Biochemist: The target is SsrA-binding protein from Mycoplasmatota, the partner of tmRNA in rescuing stalled ribosomes. The binder is a nanobody.

Target sequence: MFKYSKIIMLMKIISNNKIAFRDYEILERFDTGIVLEGWEVKSARAGEVSLSNAFCSIYKNELWLKESFFKKYMLLKVDETKDRKLLMHKNEIRNLKFKLDTNHVTLIPLKIYFNNKSLIKVEIAIAKGLKKYDKRDKIAKEETQKRLQKIIKNY

Starting nanobody: QVQLVETGGGLVQPGGSLRLSCTASGYSFEYFNMNWVRQAPGKGLEWLSGINYNGGSTYYVDSVKGRFTISRDNAKNTLYLQMNSLQPDDTAVYFCARGMPNGYVGAPLRYWGQGTQVTVSS

Predicted structure:
Amino acid sequence: MFKYSKIIMLMKIISNNKIAFRDYEILERFDTGIVLEGWEVKSARAGEVSLSNAFCSIYKNELWLKESFFKKYMLLKVDETKDRKLLMHKNEIRNLKFKLDTNHVTLIPLKIYFNNKSLIKVEIAIAKGLKKYDKRDKIAKEETQKRLQKIIKNY
Amino acid sequence: QVQLVETGGGLVQPGGSLRLSCTASGYSFEYFNMNWVRQAPGKGLEWLSGINYNGGSTYYVDSVKGRFTISRDNAKNTLYLQMNSLQPDDTAVYFCARGMPNGYVGAPLRYWGQGTQVTVSS
């Protein structure tokens, strides 16, 4: 009890992926490092990071965070949603790939945070899509098609 | 910005065939499962078919099995639905929808195209 409270107090959340907990059942969690440039570290310190559109992929035994958003500052000529390499042992990445290939699951980021050594880390998860109904009422006849973006249906 | 554009709808006689296309842009199409959903006049949304990100697995609702075939061409960022043996109750607006990355087809479906009208009538 005391040990867990102390650890929580030393960790600083940069951004939570609230979408992950709404849309997915979280099955297994993993902690990763992340390769960032200086401008990205500044954005992370300012809390100007979004994971809401982000997902993870594995390519040639490397783990990638795709479509994460880090806000640029000033007039930098950078890609705010570029692919970013996540750091995890190669054996662990192979095990993740096997689970993704053999189970009906996906790999998503849950949060990005400073650990107790002030290193920026990303917690990721193996997750299963939840079957849920959007509470939005039936689309009225005047509603544009682009407002039909939220429906949850299992095949 | 994620964009999905459906084409290939139209008027067809009962027993006829149509091929729908959905061209994707604004995201890495090859990492996402894709789906077809339809809405008949005055009805709710009906999921029809899904295909995993690499095309290796396909799924269908019972009412279209054997008549509809889902496929994708990741080099062209395009999803397809081949519809054969069409009947009047297949009349609907047909939507493509982006599913999960690397997971199961189907829900959650957050990004949709504008839809294409399919009308099956004599």
């Amino acid at each position: 009890m005391f040990k867990y409270s102390k650890i929580i107090m030393l960790m600083k959340i940069i951004s939570n992926n609230k979408i992950a907990f709404r849309d997915y059942e979280i099955l297994e969690r993993f902690d990763t490092g992340i390769v960032l440039e200086g401008w990205e570290v500044k954005s992370a310190r300012a809390g100007e990071v979004s994971l809401s559109n982000a997902f993870c992929s594995i390519y040639k035994n490397e783990l990638w965070l795709k479509e994460s958003f880090f806000k640029k500052y000033m007039l930098l000529k950078v890609d705010e949603t570029k692919d970013r390499k996540l750091l995890m042992h190669k054996n662990e990445i192979r095990n993740l790939k096997f689970k993704l290939d053999t189970n009906h699951v996906t790999l998503i980021p849950l949060k990005i945070y400073f650990n107790n050594k002030s290193l920026i880390k990303v917690e990721i998860a193996i997750a299963k899509g939840l079957k849920k109904y959007d509470k939005r009422d039936k689309i009225a006849k005047e509603e544009t098609q682009k407002r039909l973006q939220k429906i949850i249906k299992n095949y | 910005q994620v964009q999905l554009v459906e084409t290939g709808g139209g008027l067809v006689q009962p027993g006829g065939s149509l091929r729908l296309s959905c061209t994707a842009s604004g995201y890495s199409f090859e990492y996402f499962n894709m789906n077809w959903v339809r809405q008949a006049p005055g009805k709710g949304l009906e999921w029809l078919s899904g295909i995993n990100y690499n095309g290796g697995s396909t799924y269908y609702v019972d009412s279209v099995k054997g008549r509809f075939t889902i496929s994708r061409d990741n080099a062209k960022n395009t999803l397809y639905l081949q519809m054969n043996s069409l009947q009047p109750d297949d009349t609907a607006v047909y939507f493509c929808a982006r599913g999960m990355p690397n997971g199961y087809v189907g829900a959650p479906l957050r990004y949709w195209g504008q839809g294409t009208q399919v009308t099956v009538s004599s």

Where is the site?

Structural biologist: It spans strands bearing target Y24, F55 and T106, with nearby loops and helices. The nanobody's CDR1 gathers around F55, while CDR3 reaches across to target I19, D23 and H104. Numbering runs sequentially along each chain, without an antibody scheme. The structures and binding effects are a model's predictions, presumably reasonable but not measured.

Biochemist: With the starting design as the reference, what does Y111→R do in CDR3?

Structural biologist: Y111 hydrogen-bonds to target N53. The edit is computed to be neutral, so the reference stays. The mutant has no reliable pose, leaving that bond's fate unclear.

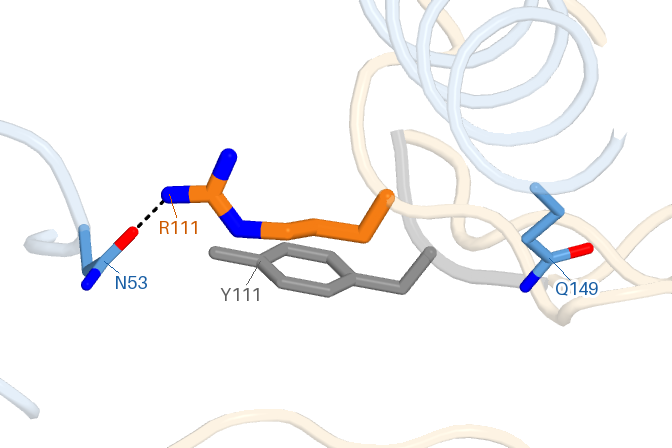
Y111→R near target N53 and Q149, with the old side chain gray, the new one orange and target residues blue. Throughout, dashed lines are the polar contacts of just the one model drawn; the text follows the consensus of the predictions, so the two can differ.

Biochemist: And F32→W, in CDR1?

Structural biologist: F32 rests against target F55. Tryptophan is computed to be unfavorable. Its placement is uncertain, but the larger ring may fit poorly there.

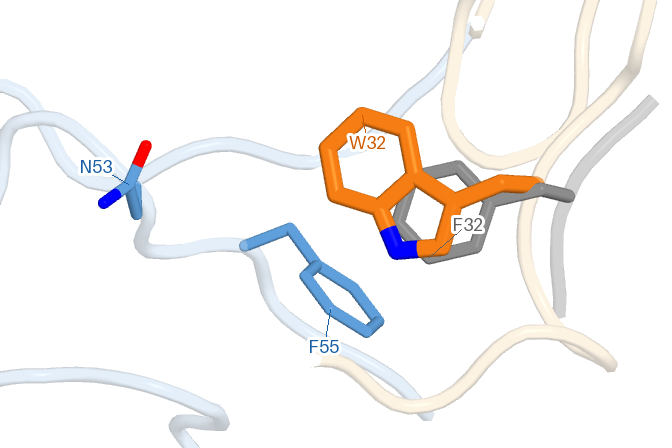
F32→W beside target N53 and F55.

Biochemist: What about P108→R in CDR3?

Structural biologist: The proline lies against target D23 and Y24, and this replacement is computed to be unfavorable. No dependable pose emerges. Arginine could in principle pair with D23, but may be too long here.

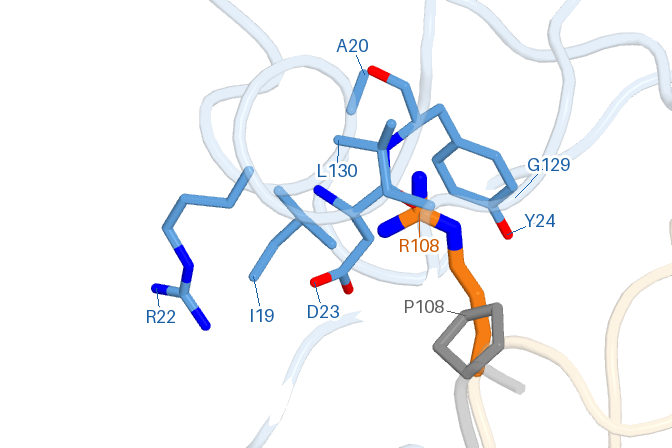
P108→R laid onto the reference pose, near target D23, Y24 and G129.

Biochemist: How does R110→W fare, in the same loop?

Structural biologist: R110 touches target I19 and forms a salt bridge with D23, though it sits near the like-charged R22. The edit is computed to be unfavorable. The new contacts are uncertain, but losing the bridge probably outweighs any relief from repulsion.

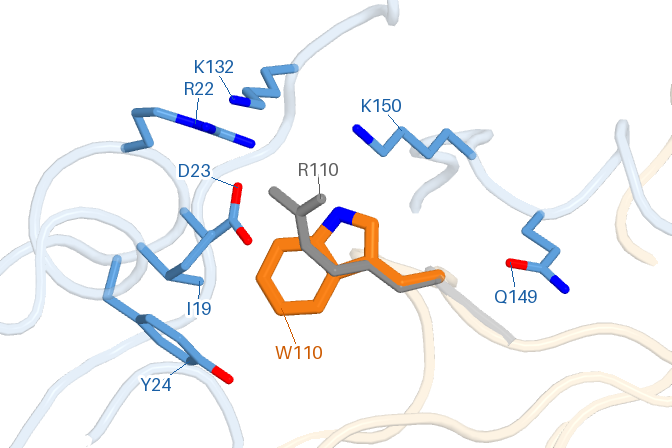
R110→W laid onto the reference pose, near target I19, R22 and D23.

Biochemist: Back in CDR1, what about Y31→L?

Structural biologist: Y31 covers target F55, S57 and K66. Leucine is computed to be unfavorable. The mutant cannot be placed reliably; perhaps leucine cannot span what the flat ring does.

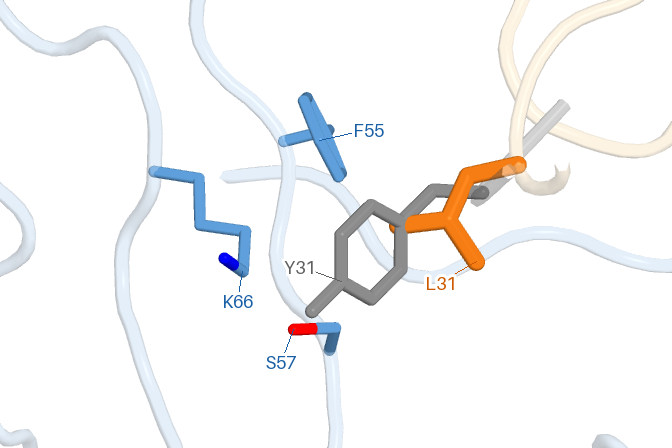
Y31→L with target F55, S57 and K66.

Biochemist: And Y59→W in CDR2?

Structural biologist: Y59 only grazes target H104. Enlarging it is computed to be unfavorable. With no trustworthy pose and so little original contact, the cause is unclear.

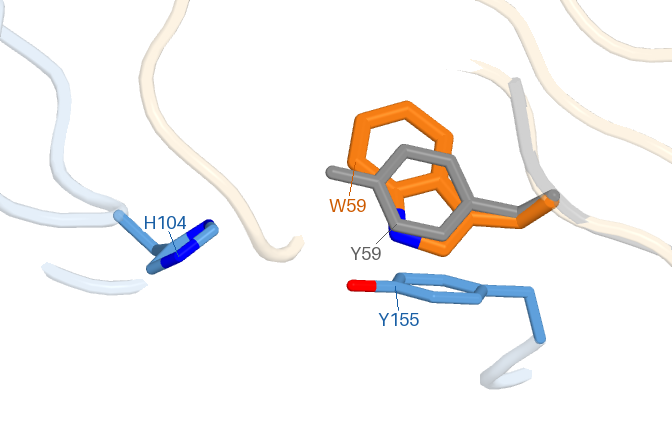
Y59→W laid onto the reference pose, near target H104 and Y155.

Biochemist: What happens with R110→L?

Structural biologist: This replaces the arginine touching target I19 and D23, and is computed to be unfavorable. The pose is unresolved. Leucine might suit I19, but like tryptophan it offers D23 no charge.

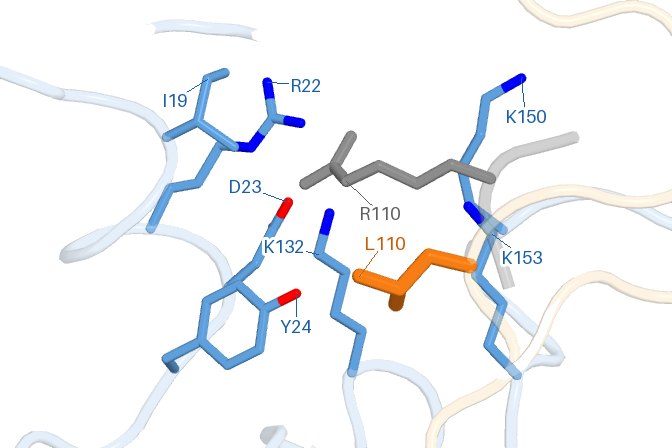
R110→L near target I19, R22 and D23.

Biochemist: How about F32→Q?

Structural biologist: Trading the ring on target F55 for an amide is computed to be unfavorable. There is no clear pose, but polar glutamine is plausibly a poorer partner for an aromatic surface.

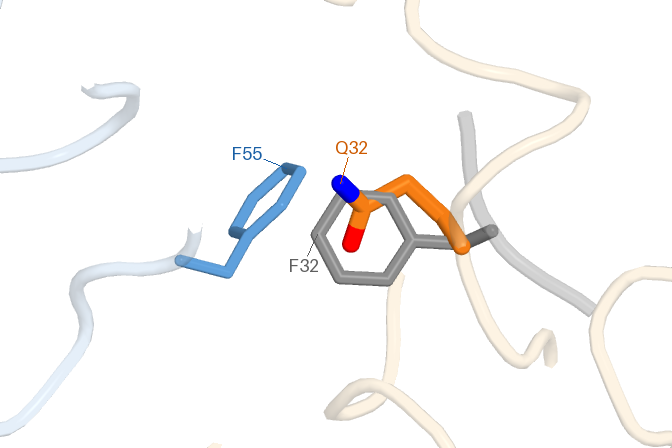
F32→Q beside target F55.

Biochemist: And F32→Y?

Structural biologist: That adds just a hydroxyl to the ring contacting target F55. It is computed to be unfavorable, and the pose is again uncertain. The hydroxyl may lack room or be costly to bury.

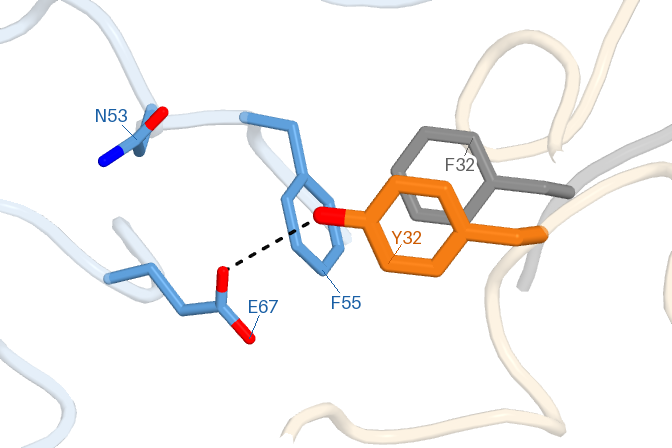
F32→Y with target N53, F55 and E67.

Biochemist: What does P108→T do?

Structural biologist: Replacing the proline on target D23 and Y24 with threonine is computed to make little difference. The pose shifts: T108 touches only D23, while binder Y104 gains contact with target K128. Loss and gain may cancel, and the reference is unchanged.

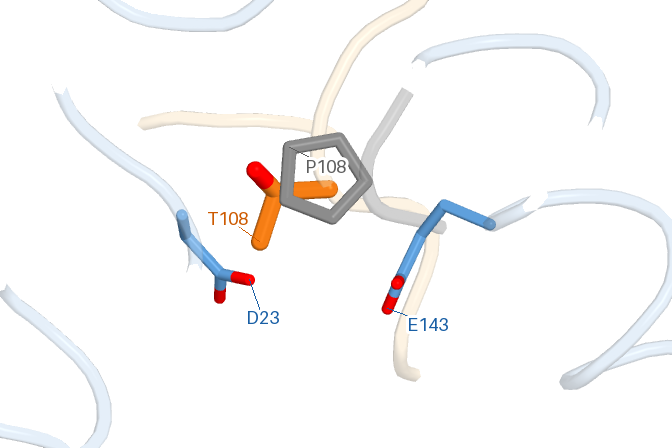
P108→T near target D23 and E143, with the old binder laid onto the new pose.

Biochemist: And P108→V?

Structural biologist: Starting from the same proline contacts, valine is computed to be favorable, and this mutant becomes the reference. In a shifted pose, V108 keeps target D23 and Y24 and adds G129. Valine resembles threonine in shape but has a methyl in place of the hydroxyl, which suggests that this spot prefers a compact, nonpolar group.

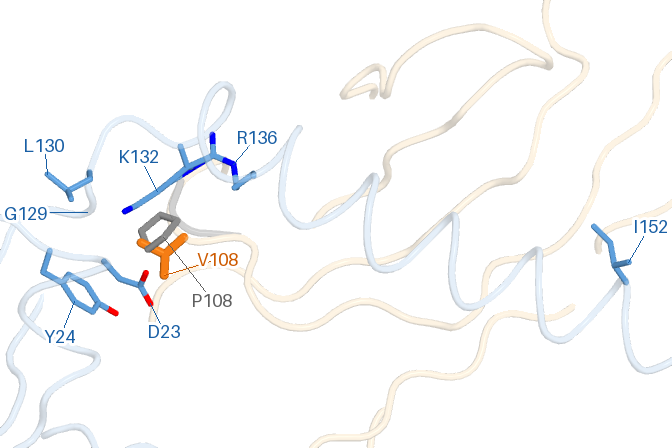
P108→V among target D23, Y24, G129 and L130.

Biochemist: With V108 in place, what about F32→V?

Structural biologist: F32 still leans on target F55. Valine here is computed to be unfavorable. The binder moves and V32 makes no consistent target contact, probably because it is too short.

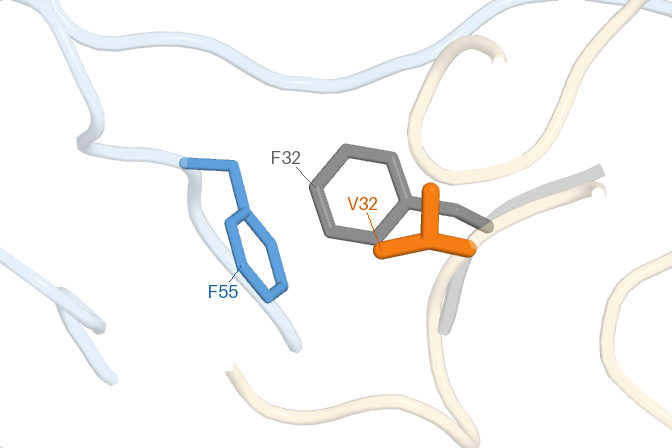
F32→V beside target F55.

Biochemist: How does Y104→D fare in CDR3?

Structural biologist: In this reference, Y104 lies against target H104 and K128. The edit is computed to be favorable and joins V108 in the reference. The pose adjusts, and D104 keeps only the H104 contact. The contacts alone don't explain the gain, though a negative charge may suit this lysine-rich stretch of the target.

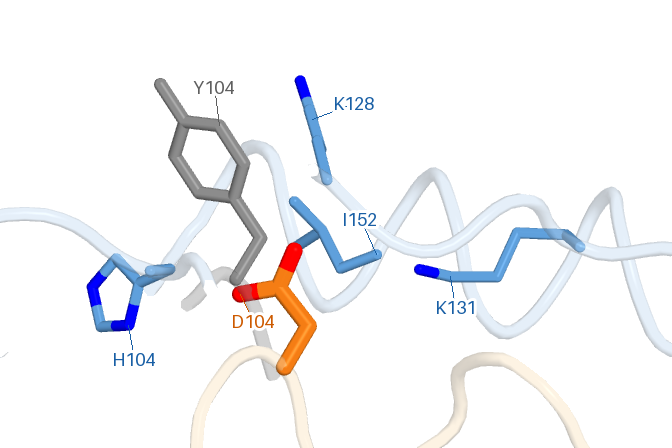
Y104→D with target H104, K128 and K131.

Biochemist: What about R110→I on that background?

Structural biologist: R110 still touches target I19 and bridges to D23 near R22, and now also hydrogen-bonds to the S52 backbone. Isoleucine is computed to be unfavorable. In the altered pose it merely rests against D23. All three uncharged replacements point to a need for arginine's polar interactions.

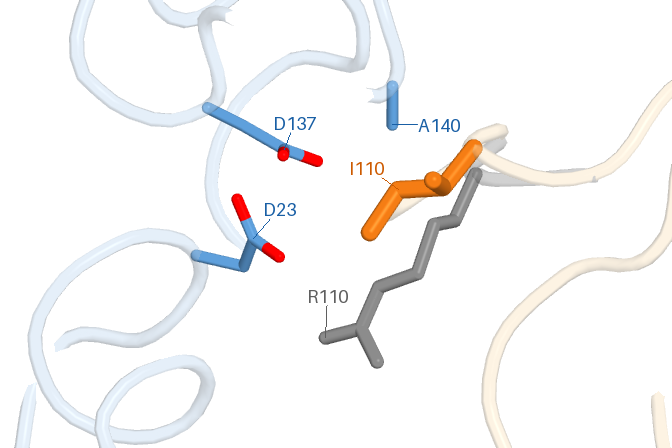
R110→I near target D23, D137 and A140, with the old binder laid onto the new pose.

Biochemist: And Y27→R in CDR1?

Structural biologist: Y27 just brushes target E67. Arginine is computed to be favorable, so the reference takes it on too. R27 forms a salt bridge with target D79 and a hydrogen bond to T81. As the pose shifts, binder S28 settles against target F55 and E67 but loses a backbone hydrogen bond to E67, and binder W112 leaves target Y133. The likely benefit is a long, charged side chain reaching polar partners that tyrosine does not engage.

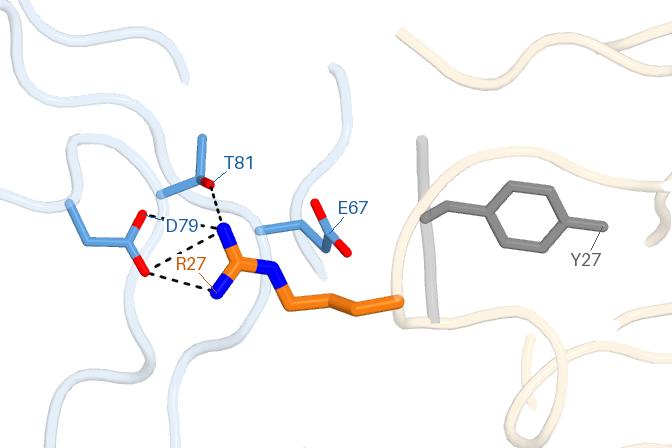
Y27→R near target E67, D79 and T81, with the old binder laid onto the new pose.

Biochemist: What does P101→T do in CDR3?

Structural biologist: P101 contacts target F55 and makes a backbone hydrogen bond to T106. The effect is computed to be neutral, so proline stays. Despite a shift in pose, threonine also touches F55 and hydrogen-bonds to T106, apparently doing much the same job.

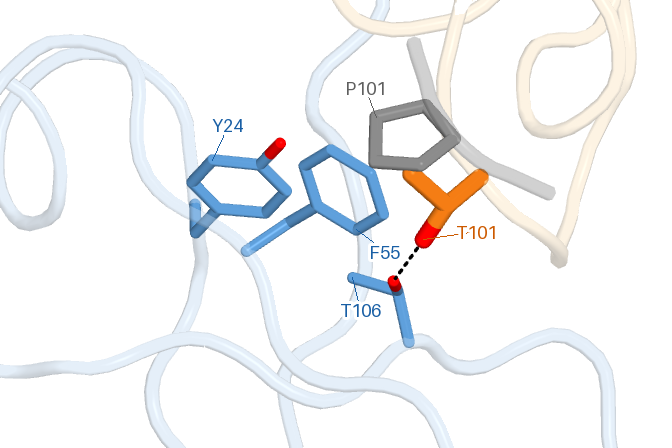
P101→T with target Y24, F55 and T106.

Biochemist: And D104→E?

Structural biologist: D104 now only skims target H104, K128 and K131. Lengthening it is computed to leave things about level, and the reference keeps aspartate. E104 lies along K131 and forms a salt bridge with it, while binder L109 gains contact with target Y133. The cost of ordering and desolvating flexible charged groups may offset those gains.

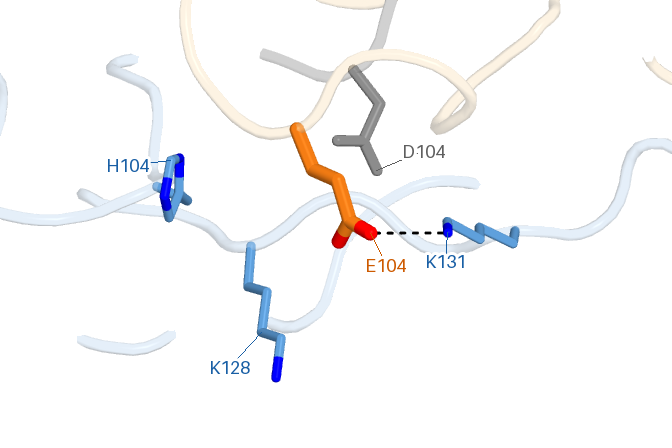
D104→E with target H104, K128 and K131.

Biochemist: Which design ranks best overall?

Structural biologist: The one carrying Y27→R, Y104→D and P108→V. It is computed to be far more favorable than the start, with a confidently predicted interface.

Its sequence: QVQLVETGGGLVQPGGSLRLSCTASGRSFEYFNMNWVRQAPGKGLEWLSGINYNGGSTYYVDSVKGRFTISRDNAKNTLYLQMNSLQPDDTAVYFCARGMPNGDVGAVLRYWGQGTQVTVSS

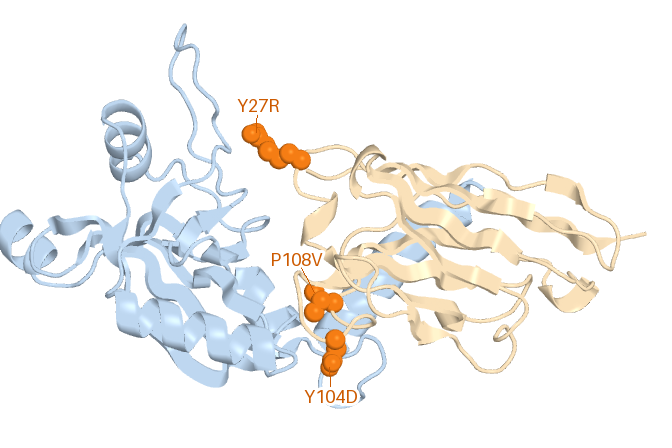
The final complex, with the target pale blue, the binder pale orange and side chains that differ from the start as orange spheres.

Biochemist: So what does this target want from a binder?

Structural biologist: The predictions favor surrounding target F55 with binder Y31, F32 and P101. Phenylalanine outranks every alternative tried at 32, whereas 101 tolerates threonine. Beside target Y24 and G129 they favor compact, nonpolar V108, which in the final design also makes a backbone-to-backbone hydrogen bond with target L130. Binder M100 shares that patch, though no edit tests it.

Around this core they favor complementary charges: arginine at binder 27 for target D79, arginine at 110 for target D23, and either acidic residue at 104, near the target's lysines. They argue against leucine at 31, resizing or adding polarity at 32, tryptophan at 59, arginine at 108 and hydrophobic replacements at 110.